# Designing a minibinder against the N-acetyltransferase OB1458

The target is OB1458, an uncharacterized N-acetyltransferase from Oceanobacillus iheyensis. Its binding site spans strands, helices and loops, mixing aromatic and aliphatic side chains with charged ones.

Target sequence: MENVKVENLLINYKTLEKFKRFREYGNQELTMMEDLENNIIENDSKSPFYGIYFGNNLIARMSLYEVSKQYDYYFEPSQDYLTLWKLEVLPDYQNKGYGEVLVNFAKSFELPIKTNPRINSHGFWEKMGFIKAHYEMERDLGENPLIWLPEGVKEKDMKS

Starting binder, a helical protein of 93 residues: SKIAKRILKIAFLLRKWSQEVRDIAHLLALIFEQFAPTDSPKERKKYRNQMIALIKRLRKAVAEEAEENPEYRENGEKADAELQKLLKEVEGQ

The two are predicted to dock like this:
């Protein structure tokens, strides 16, 4: 997908309106937008949200959270890593490579990545080079995370 | 930490609930992970307020799903009690 740009989505009312086209629980990342409405944060603040515009339409989005190495239970050596959250491409734009553009953007930070994908998307994540992490119920909050390992990084050995 | 342990307990209680409920619990954990290592008073207040908002949203989602699914009611009541305690603990930060 040439000439497609991934943008950091600023916290503002435009972003709030665009998010409404995504599935209902996509609103979970709108906590920062609610902070805007309540004057807790400034308009146009940077956010963990990233997206792709086609014209004036936000057609795909994801969230990236950098997690401190003190909370790294996944990677060896221990290091800061990204949690990739809530990747969604609008239905009319699915299967056109936009999800791959978003994931490749996340990989460009050259940090290990953890994600907890929805069940029916595992084929996509496997294509993108993600593997199943060793599952630990309390660490992983009842989900089965997938991880991406950049060169030189291994999955941390499980400890009893 | 007491807050971290309570978040994990809540997520465990809600582990078989809808993806929406689980997503809110996971986002709460992510925001706590931003909050805990932060030294800036301004940034800590921001994350604290975000956690408070997510706790309130999760309580609403749990109540709504429990109303629609009677088999969840007992765990929903336990989760809500833990969320009420968590809210007080976070508000004290």
């Amino acid at each position: 997908m040439e000439n497609v740009k991934v943008e950091n989505l600023l916290i503002n009312y435009k972003t709030l309106e665009k998010f409404k086209r995504f599935r209902e629980y996509g609103n979970q990342e709108l906590t920062m937008m609610e902070d805007l409405e309540n004057n807790i944060i400034e308009n146009d603040s940077k956010s963990p949200f990233y997206g792709i515009y086609f014209g004036n339409n936000l057609i795909a989005r994801m969230s990236l959270y950098e997690v401190s190495k003190q909370y790294d239970y996944y990677f060896e050596p221990s290091q800061d890593y990204l949690t990739l959250w809530k990747l969604e491409v609008l239905p009319d734009y699915q299967n056109k490579g936009y999800g791959e553009v978003l994931v490749n953007f996340a990989k460009s930070f050259e940090l290990p990545i953890k994600t907890n994908p929805r069940i029916n998307s595992h084929g996509f994540w496997e294509k993108m080079g993600f593997i199943k992490a060793h599952y630990e119920m309390e660490r992983d909050l009842g989900e089965n995370p997938l991880i991406w390992l950049p060169e030189g990084v291994k999955e941390k050995d499980m400890k009893s | 930490s007491k807050i971290a342990k309570r978040i994990l307990k809540i997520a465990f209680l809600l582990r078989k609930w809808s993806q929406e409920v689980r997503d809110i619990a996971h986002l709460l954990a992510l925001i706590f992970e931003q909050f805990a290592p932060t030294d800036s008073p301004k940034e800590r207040k921001k994350y604290r307020n975000q956690m408070i908002a997510l706790i309130k949203r999760l309580r609403k989602a749990v109540a709504e799903e429990a109303e629609e699914n009677p088999e969840y009611r007992e765990n929903g009541e336990k989760a809500d009690a833990e969320l009420q305690k968590l809210l007080k603990e976070v508000e004290g930060q």

Every structure and binding outcome here is a computed prediction, not an experimental measurement. Each design is made from, and compared with, the best one so far, called the working design. Edits always refer to binder residues.

## The central helix and its flanks

Is A11->F/E20->F/H26->W tolerated without loss of predicted affinity? Binder A11 rests on target L141, and binder H26 on target W85 and E143, while binder E20 has no steady partner.

No, much of the predicted affinity is lost, and the binder has no reliable placement. Three large aromatic rings may crowd the interface, though no single edit can be blamed.

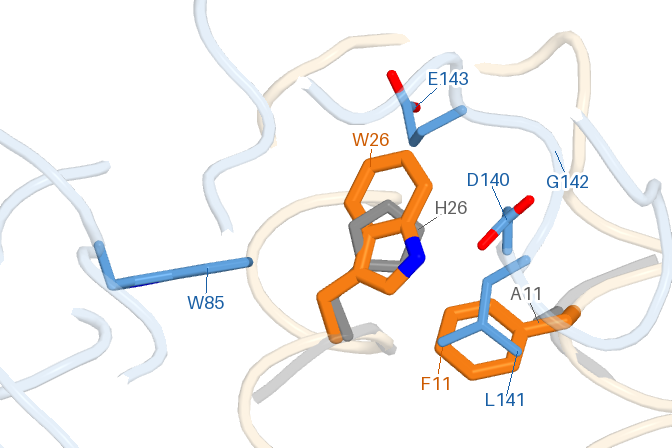
H26->W and A11->F overlaid on the earlier pose near target W85, L141 and E143, with old side chains gray, new ones orange and target residues blue. Throughout, dashed lines are the polar contacts of just the one model drawn; the text follows the consensus of the predictions, so the two can differ.

Should E20->Y/D23->W/E33->T be avoided? On the binder's second helix, E20 lacks a steady contact, D23 forms a salt bridge with target R118, and E33 lies against target Y71.

Yes, predicted binding drops sharply, leaving no trustworthy complex. Losing the salt bridge is a plausible cause, but three acidic side chains disappear together.

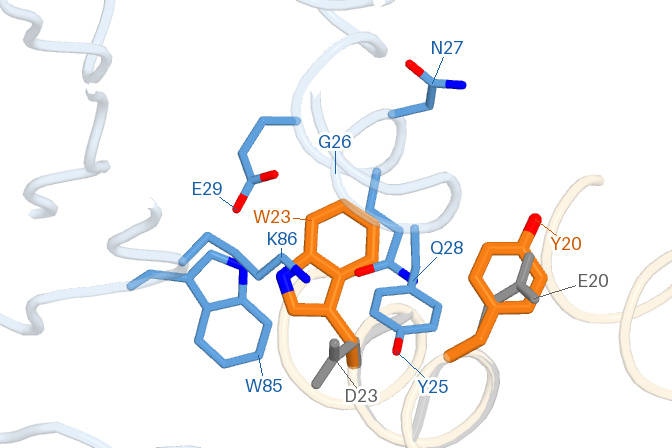
D23->W and E20->Y overlaid on the earlier pose near target N27, Q28 and W85.

Is R57->V expected to enhance or reduce affinity? R57, on the binder's third helix, hydrogen-bonds to target T31 and the backbone of target N27, and forms a salt bridge with target E34.

It is expected to reduce affinity. The valine makes no steady contact, binder H26 leaves target W85, and binder Q50 loses its hydrogen bond to target D35. A short, nonpolar side chain presumably cannot replace arginine's reach, charge and hydrogen bonds.

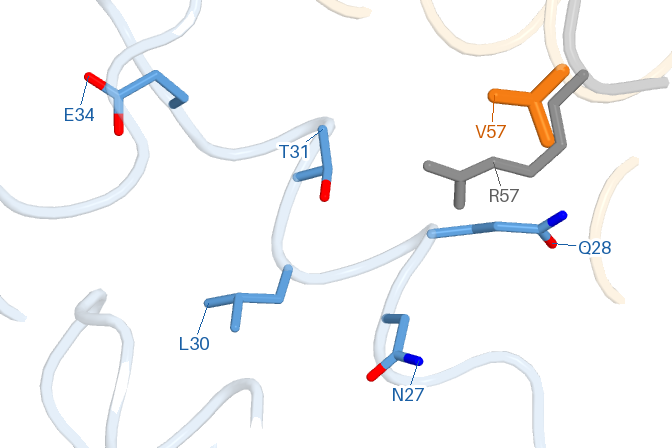
R57->V beside target N27, T31 and E34.

True or false: A11->W/L30->F/A36->F weakens predicted binding. Binder A11 meets target L141, binder L30 nestles against target Y65, T83 and W85, and binder A36 touches target Y71.

True, modelled binding becomes far weaker, with no dependable docking. All three side chains grow, so at least one may outgrow its space.

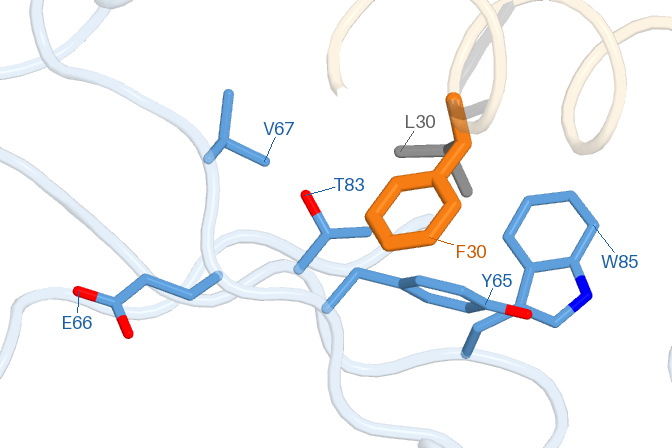
L30->F overlaid on the earlier pose near target Y65, T83 and W85.

E20->V/P37->T/Q50->L: keep or toss? Binder E20 has no regular partner, and binder P37, in a loop, grazes target Q70 and Y71. Binder Q50 lies on target T31 and hydrogen-bonds to target D35.

Toss; predicted binding worsens greatly, and the binder's position becomes uncertain. Leucine cannot make glutamine's hydrogen bond and threonine may loosen the loop, so either could contribute.

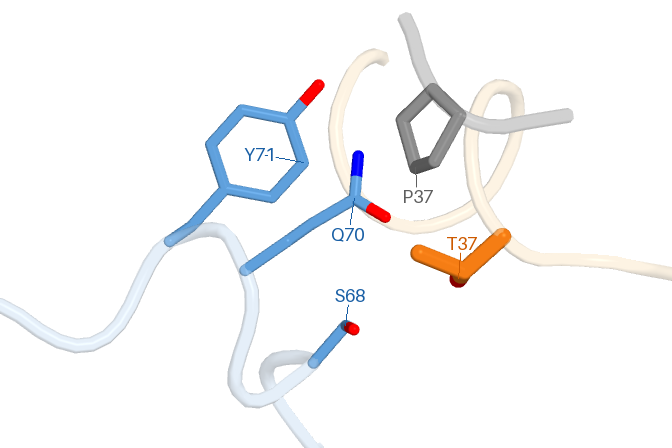
P37->T beside target S68, Q70 and Y71.

Does predicted affinity survive R22->M/K46->T/L54->Y? Binder R22 has no steady contact, binder K46 leans on target I41, and binder L54 only brushes target T31.

No, computed affinity falls steeply, and no convincing complex forms. Shortening the lysine or fitting in a tyrosine might disturb the third helix's seating, but these effects cannot be separated.

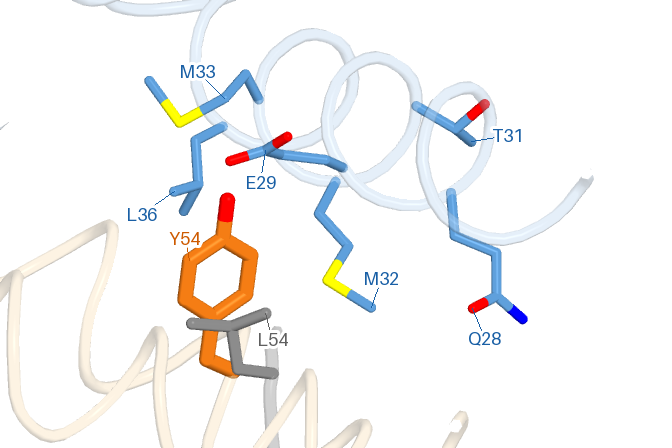
L54->Y near target Q28, T31 and M32.

Should L27->R be avoided? Binder L27, midway along the second helix, sits against target Q28 and W85.

Yes, this edit alone sharply lowers predicted binding and leaves no reliable pose. The spot beside the target's tryptophan probably needs a compact hydrophobic side chain, and burying a charge there would be costly.

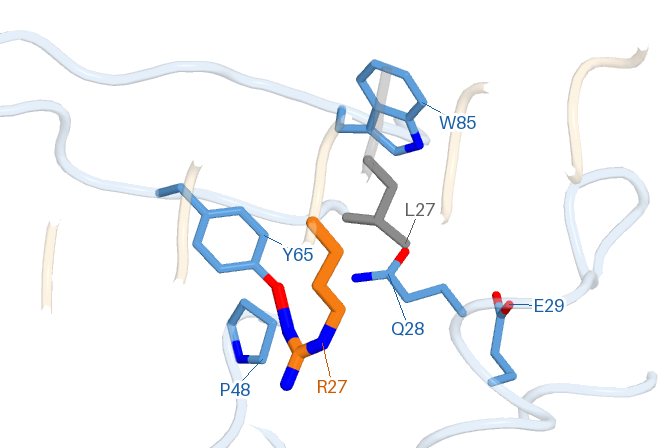
L27->R beside target Q28, Y65 and W85.

Is R22->Y/P37->H/L54->T expected to raise or lower affinity? Binder R22 holds no steady contact, binder P37 skims target Q70 and Y71, and binder L54 just reaches target T31.

It is expected to lower affinity greatly, with no clear docking. Such light contacts do not explain the loss, though removing proline may alter the binder's backbone.

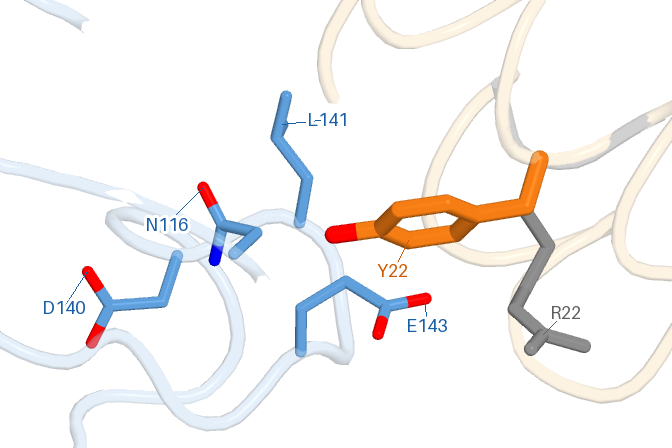
R22->Y overlaid on the earlier pose near target N116, D140 and E143.

## Around target L141, Y71 and W85

True or false: L8->R makes for a weaker predicted binder. L8, on the binder's first helix, only grazes target L141.

False, the binder is predicted to be stronger, and this becomes the working design. The arginine also only grazes target L141, and binder L30 loses contact with target W85, so the contacts do not explain the gain. A positive charge may suit nearby acidic groups such as target E138.

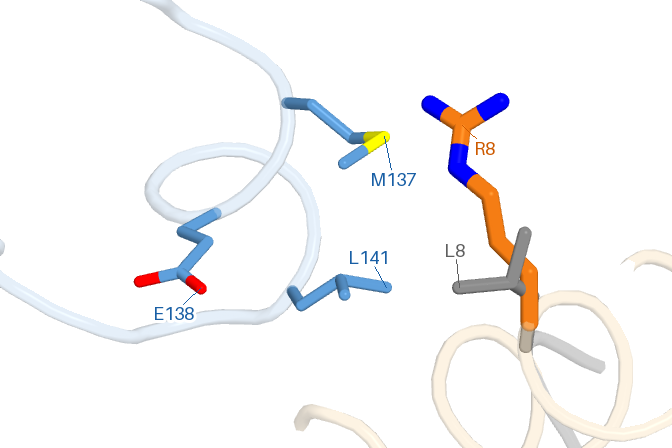
L8->R near target M137, E138 and L141.

F32->Y/E33->Y/A81->E: keep or toss, binding-wise? In the working design, F32 touches target Y71, E33 lies against target V67 and Y71, and A81 has no steady target contact.

Either; predicted binding is about the same, and the edits are not carried forward. Binder Y33 keeps both partners, while binder Y32 only brushes target Y71. Binder L30 regains target W85, but binder L27 and R57 lose interactions with target N27, and binder I31 leaves target Y65. Gains and losses may cancel.

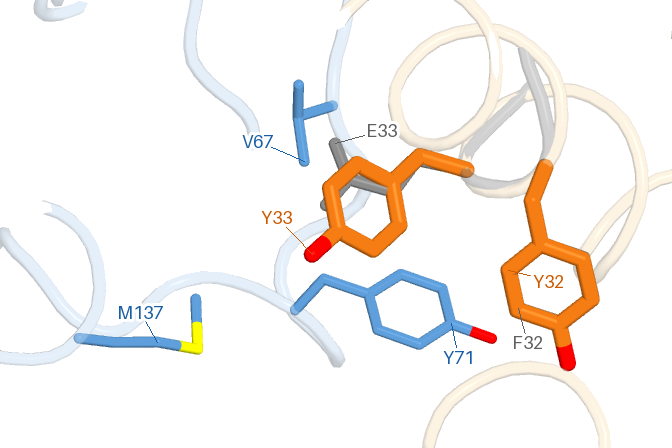
E33->Y and F32->Y beside target V67, Y71 and M137.

Is H26->Q tolerated without loss of predicted affinity? Binder H26 now rests on target E143.

Yes, computed affinity is essentially unchanged, and the working design keeps its histidine. The glutamine retains target E143 and hydrogen-bonds to target W85, which binder L30 also touches again. A neutral polar side chain of similar size seems an adequate substitute, though its extra hydrogen bond brings no evident gain.

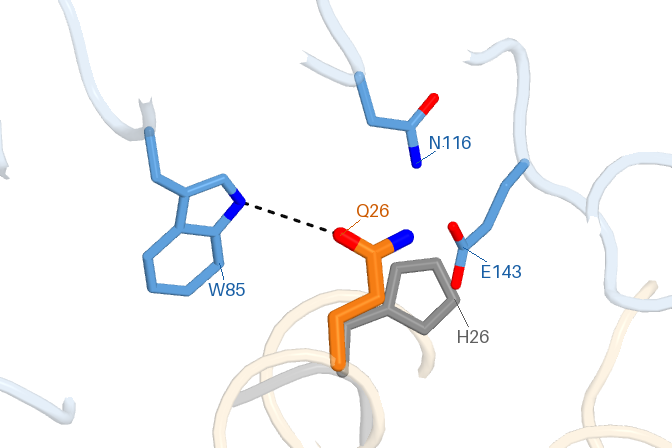
H26->Q beside target W85, N116 and E143.

Should F12->Y be avoided? Binder F12, on the first helix, lies against target L141.

Probably; predicted binding seems to drop, though the result is uncertain. The tyrosine contacts target M137 instead, and its hydroxyl may be less suited to this hydrophobic patch.

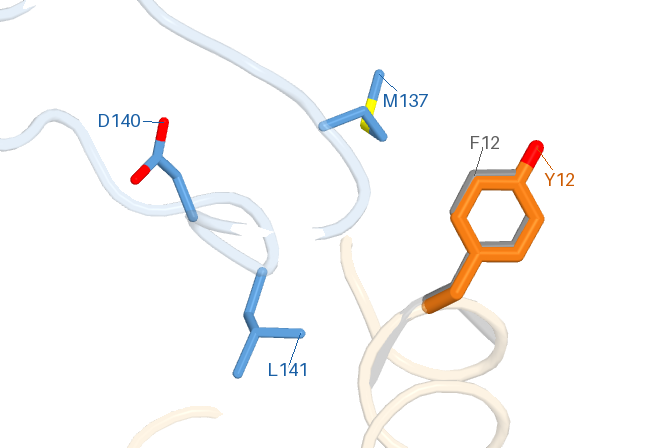
F12->Y near target M137, D140 and L141.

Is P37->L expected to be affinity-enhancing or affinity-reducing? In the working design, this loop proline rests on target S68.

It is expected to be strongly reducing, and the binder finds no reliable placement. Proline's rigid ring may set the turn between the second and third helices, which would also fit the losses in the designs carrying threonine or histidine here.

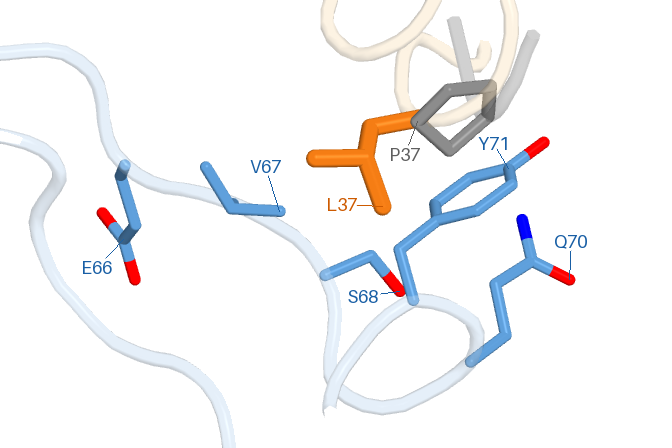
P37->L overlaid on the earlier pose near target S68, Q70 and Y71.

True or false: H26->K weakens modelled binding. Binder H26 sits against target E143.

True, predicted binding is weaker. The lysine lies on target W85 instead of pairing with target E143. Binder L30 regains target W85, but binder A11, L27 and I31 lose target L141, N27 and Y65, respectively. Since glutamine is tolerated, lysine's length or charge may be unsettling the neighbouring contacts.

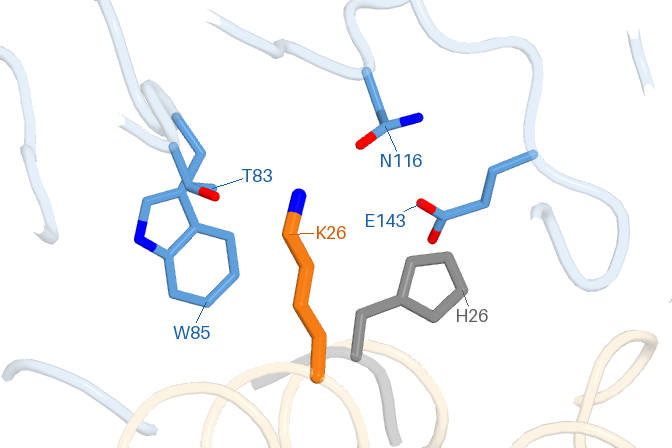
H26->K beside target T83, W85 and E143.

L27->N: keep or toss? Binder L27 now fits against target N27, Q28 and W85.

Toss; predicted binding is far worse, with no credible complex. Asparagine is close to leucine in size, so this result and the arginine one together suggest that hydrophobic character matters here.

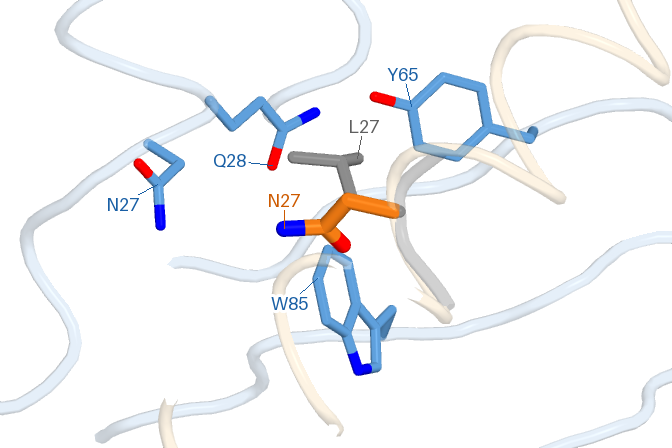
L27->N overlaid on the earlier pose near target N27, Q28 and W85.

## The loops at the rim of the site

Is R15->N/Q19->S/P37->L tolerated without loss of predicted affinity? Binder R15 skims target L141 and G142, binder Q19 leans on target R118, and binder P37 meets target S68.

No, much of the modelled affinity is lost, along with any dependable pose. P37->L does comparable damage alone, so little can be concluded about the other two edits.

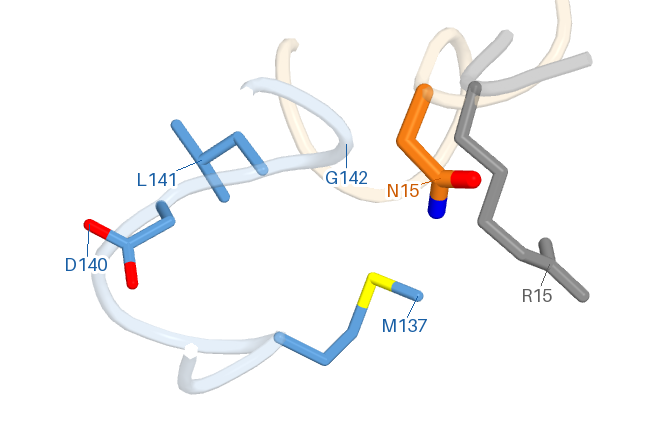
R15->N near target D140, L141 and G142.

Should A4->H/E33->Y/K46->R be avoided? Binder A4 has no steady contact, binder E33 lies on target V67 and Y71, and binder K46 rests on target I40 and I41.

No, it boosts predicted binding and becomes the working design. Binder H4 reaches target Y71 and Y73, binder Y33 and R46 keep their predecessors' partners, and the arginine adds a salt bridge to target D35. Binder R8 now touches target Y73 and hydrogen-bonds to the backbone of target R139, and binder L30 regains target W85. Binder A11 loses target L141, and binder R57 loses target L30. The new ring contacts and salt bridge plausibly secure opposite edges of the site, but no edit can be credited alone.

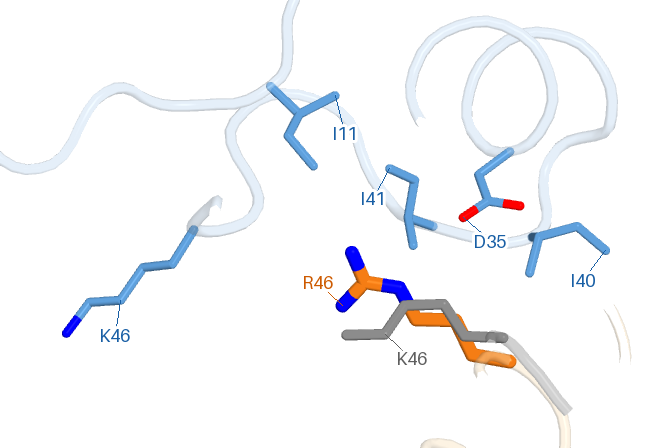
Binder edit K46->R beside target D35, I40 and I41.

## The interface as a whole

The best design overall carries A4->H/L8->R/E33->Y/K46->R. It is predicted to bind far better than the start, with a confidently modelled interface.

Its sequence: SKIHKRIRKIAFLLRKWSQEVRDIAHLLALIFYQFAPTDSPKERKRYRNQMIALIKRLRKAVAEEAEENPEYRENGEKADAELQKLLKEVEGQ

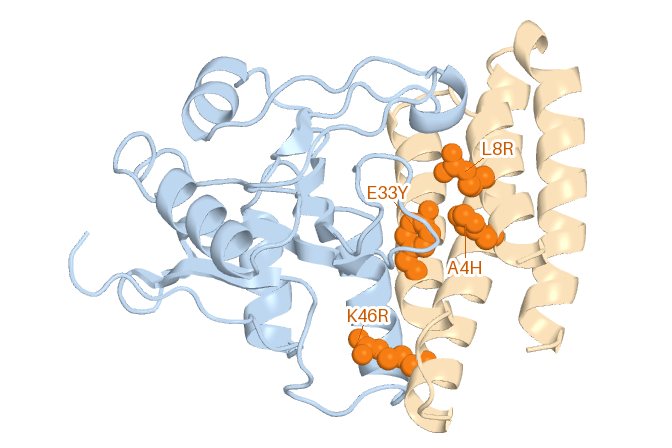
The whole final complex, with the target pale blue, the binder pale orange and side chains that differ from the start shown as orange spheres.

What does this target want from a binder? The predictions favor a hydrophobic centre on the second helix, where binder L27, L30 and I31 together cover target Y65, T83 and W85. Polar anchors flank it: binder D23 pairs with target R118, and binder Q34 hydrogen-bonds to the backbone of target E66. Binder position 26 accepts histidine or glutamine.

On the third helix, they favor long hydrogen-bond donors, with binder R57 engaging target N27, T31 and E34, and binder R46 and Q50 engaging target D35. On the first helix, they favor arginine at position 8 and probably phenylalanine at 12, against target M137 and L141. The rings of binder H4, F32 and Y33 gather around target Y71, though their individual worth is untested.

The predictions argue against charged or polar replacements for binder L27, giving up the loop proline at 37, a short hydrophobic residue at 57, and lysine at 26. They also disfavor putting several bulky aromatic side chains at once into the centre of the interface and the small positions around it.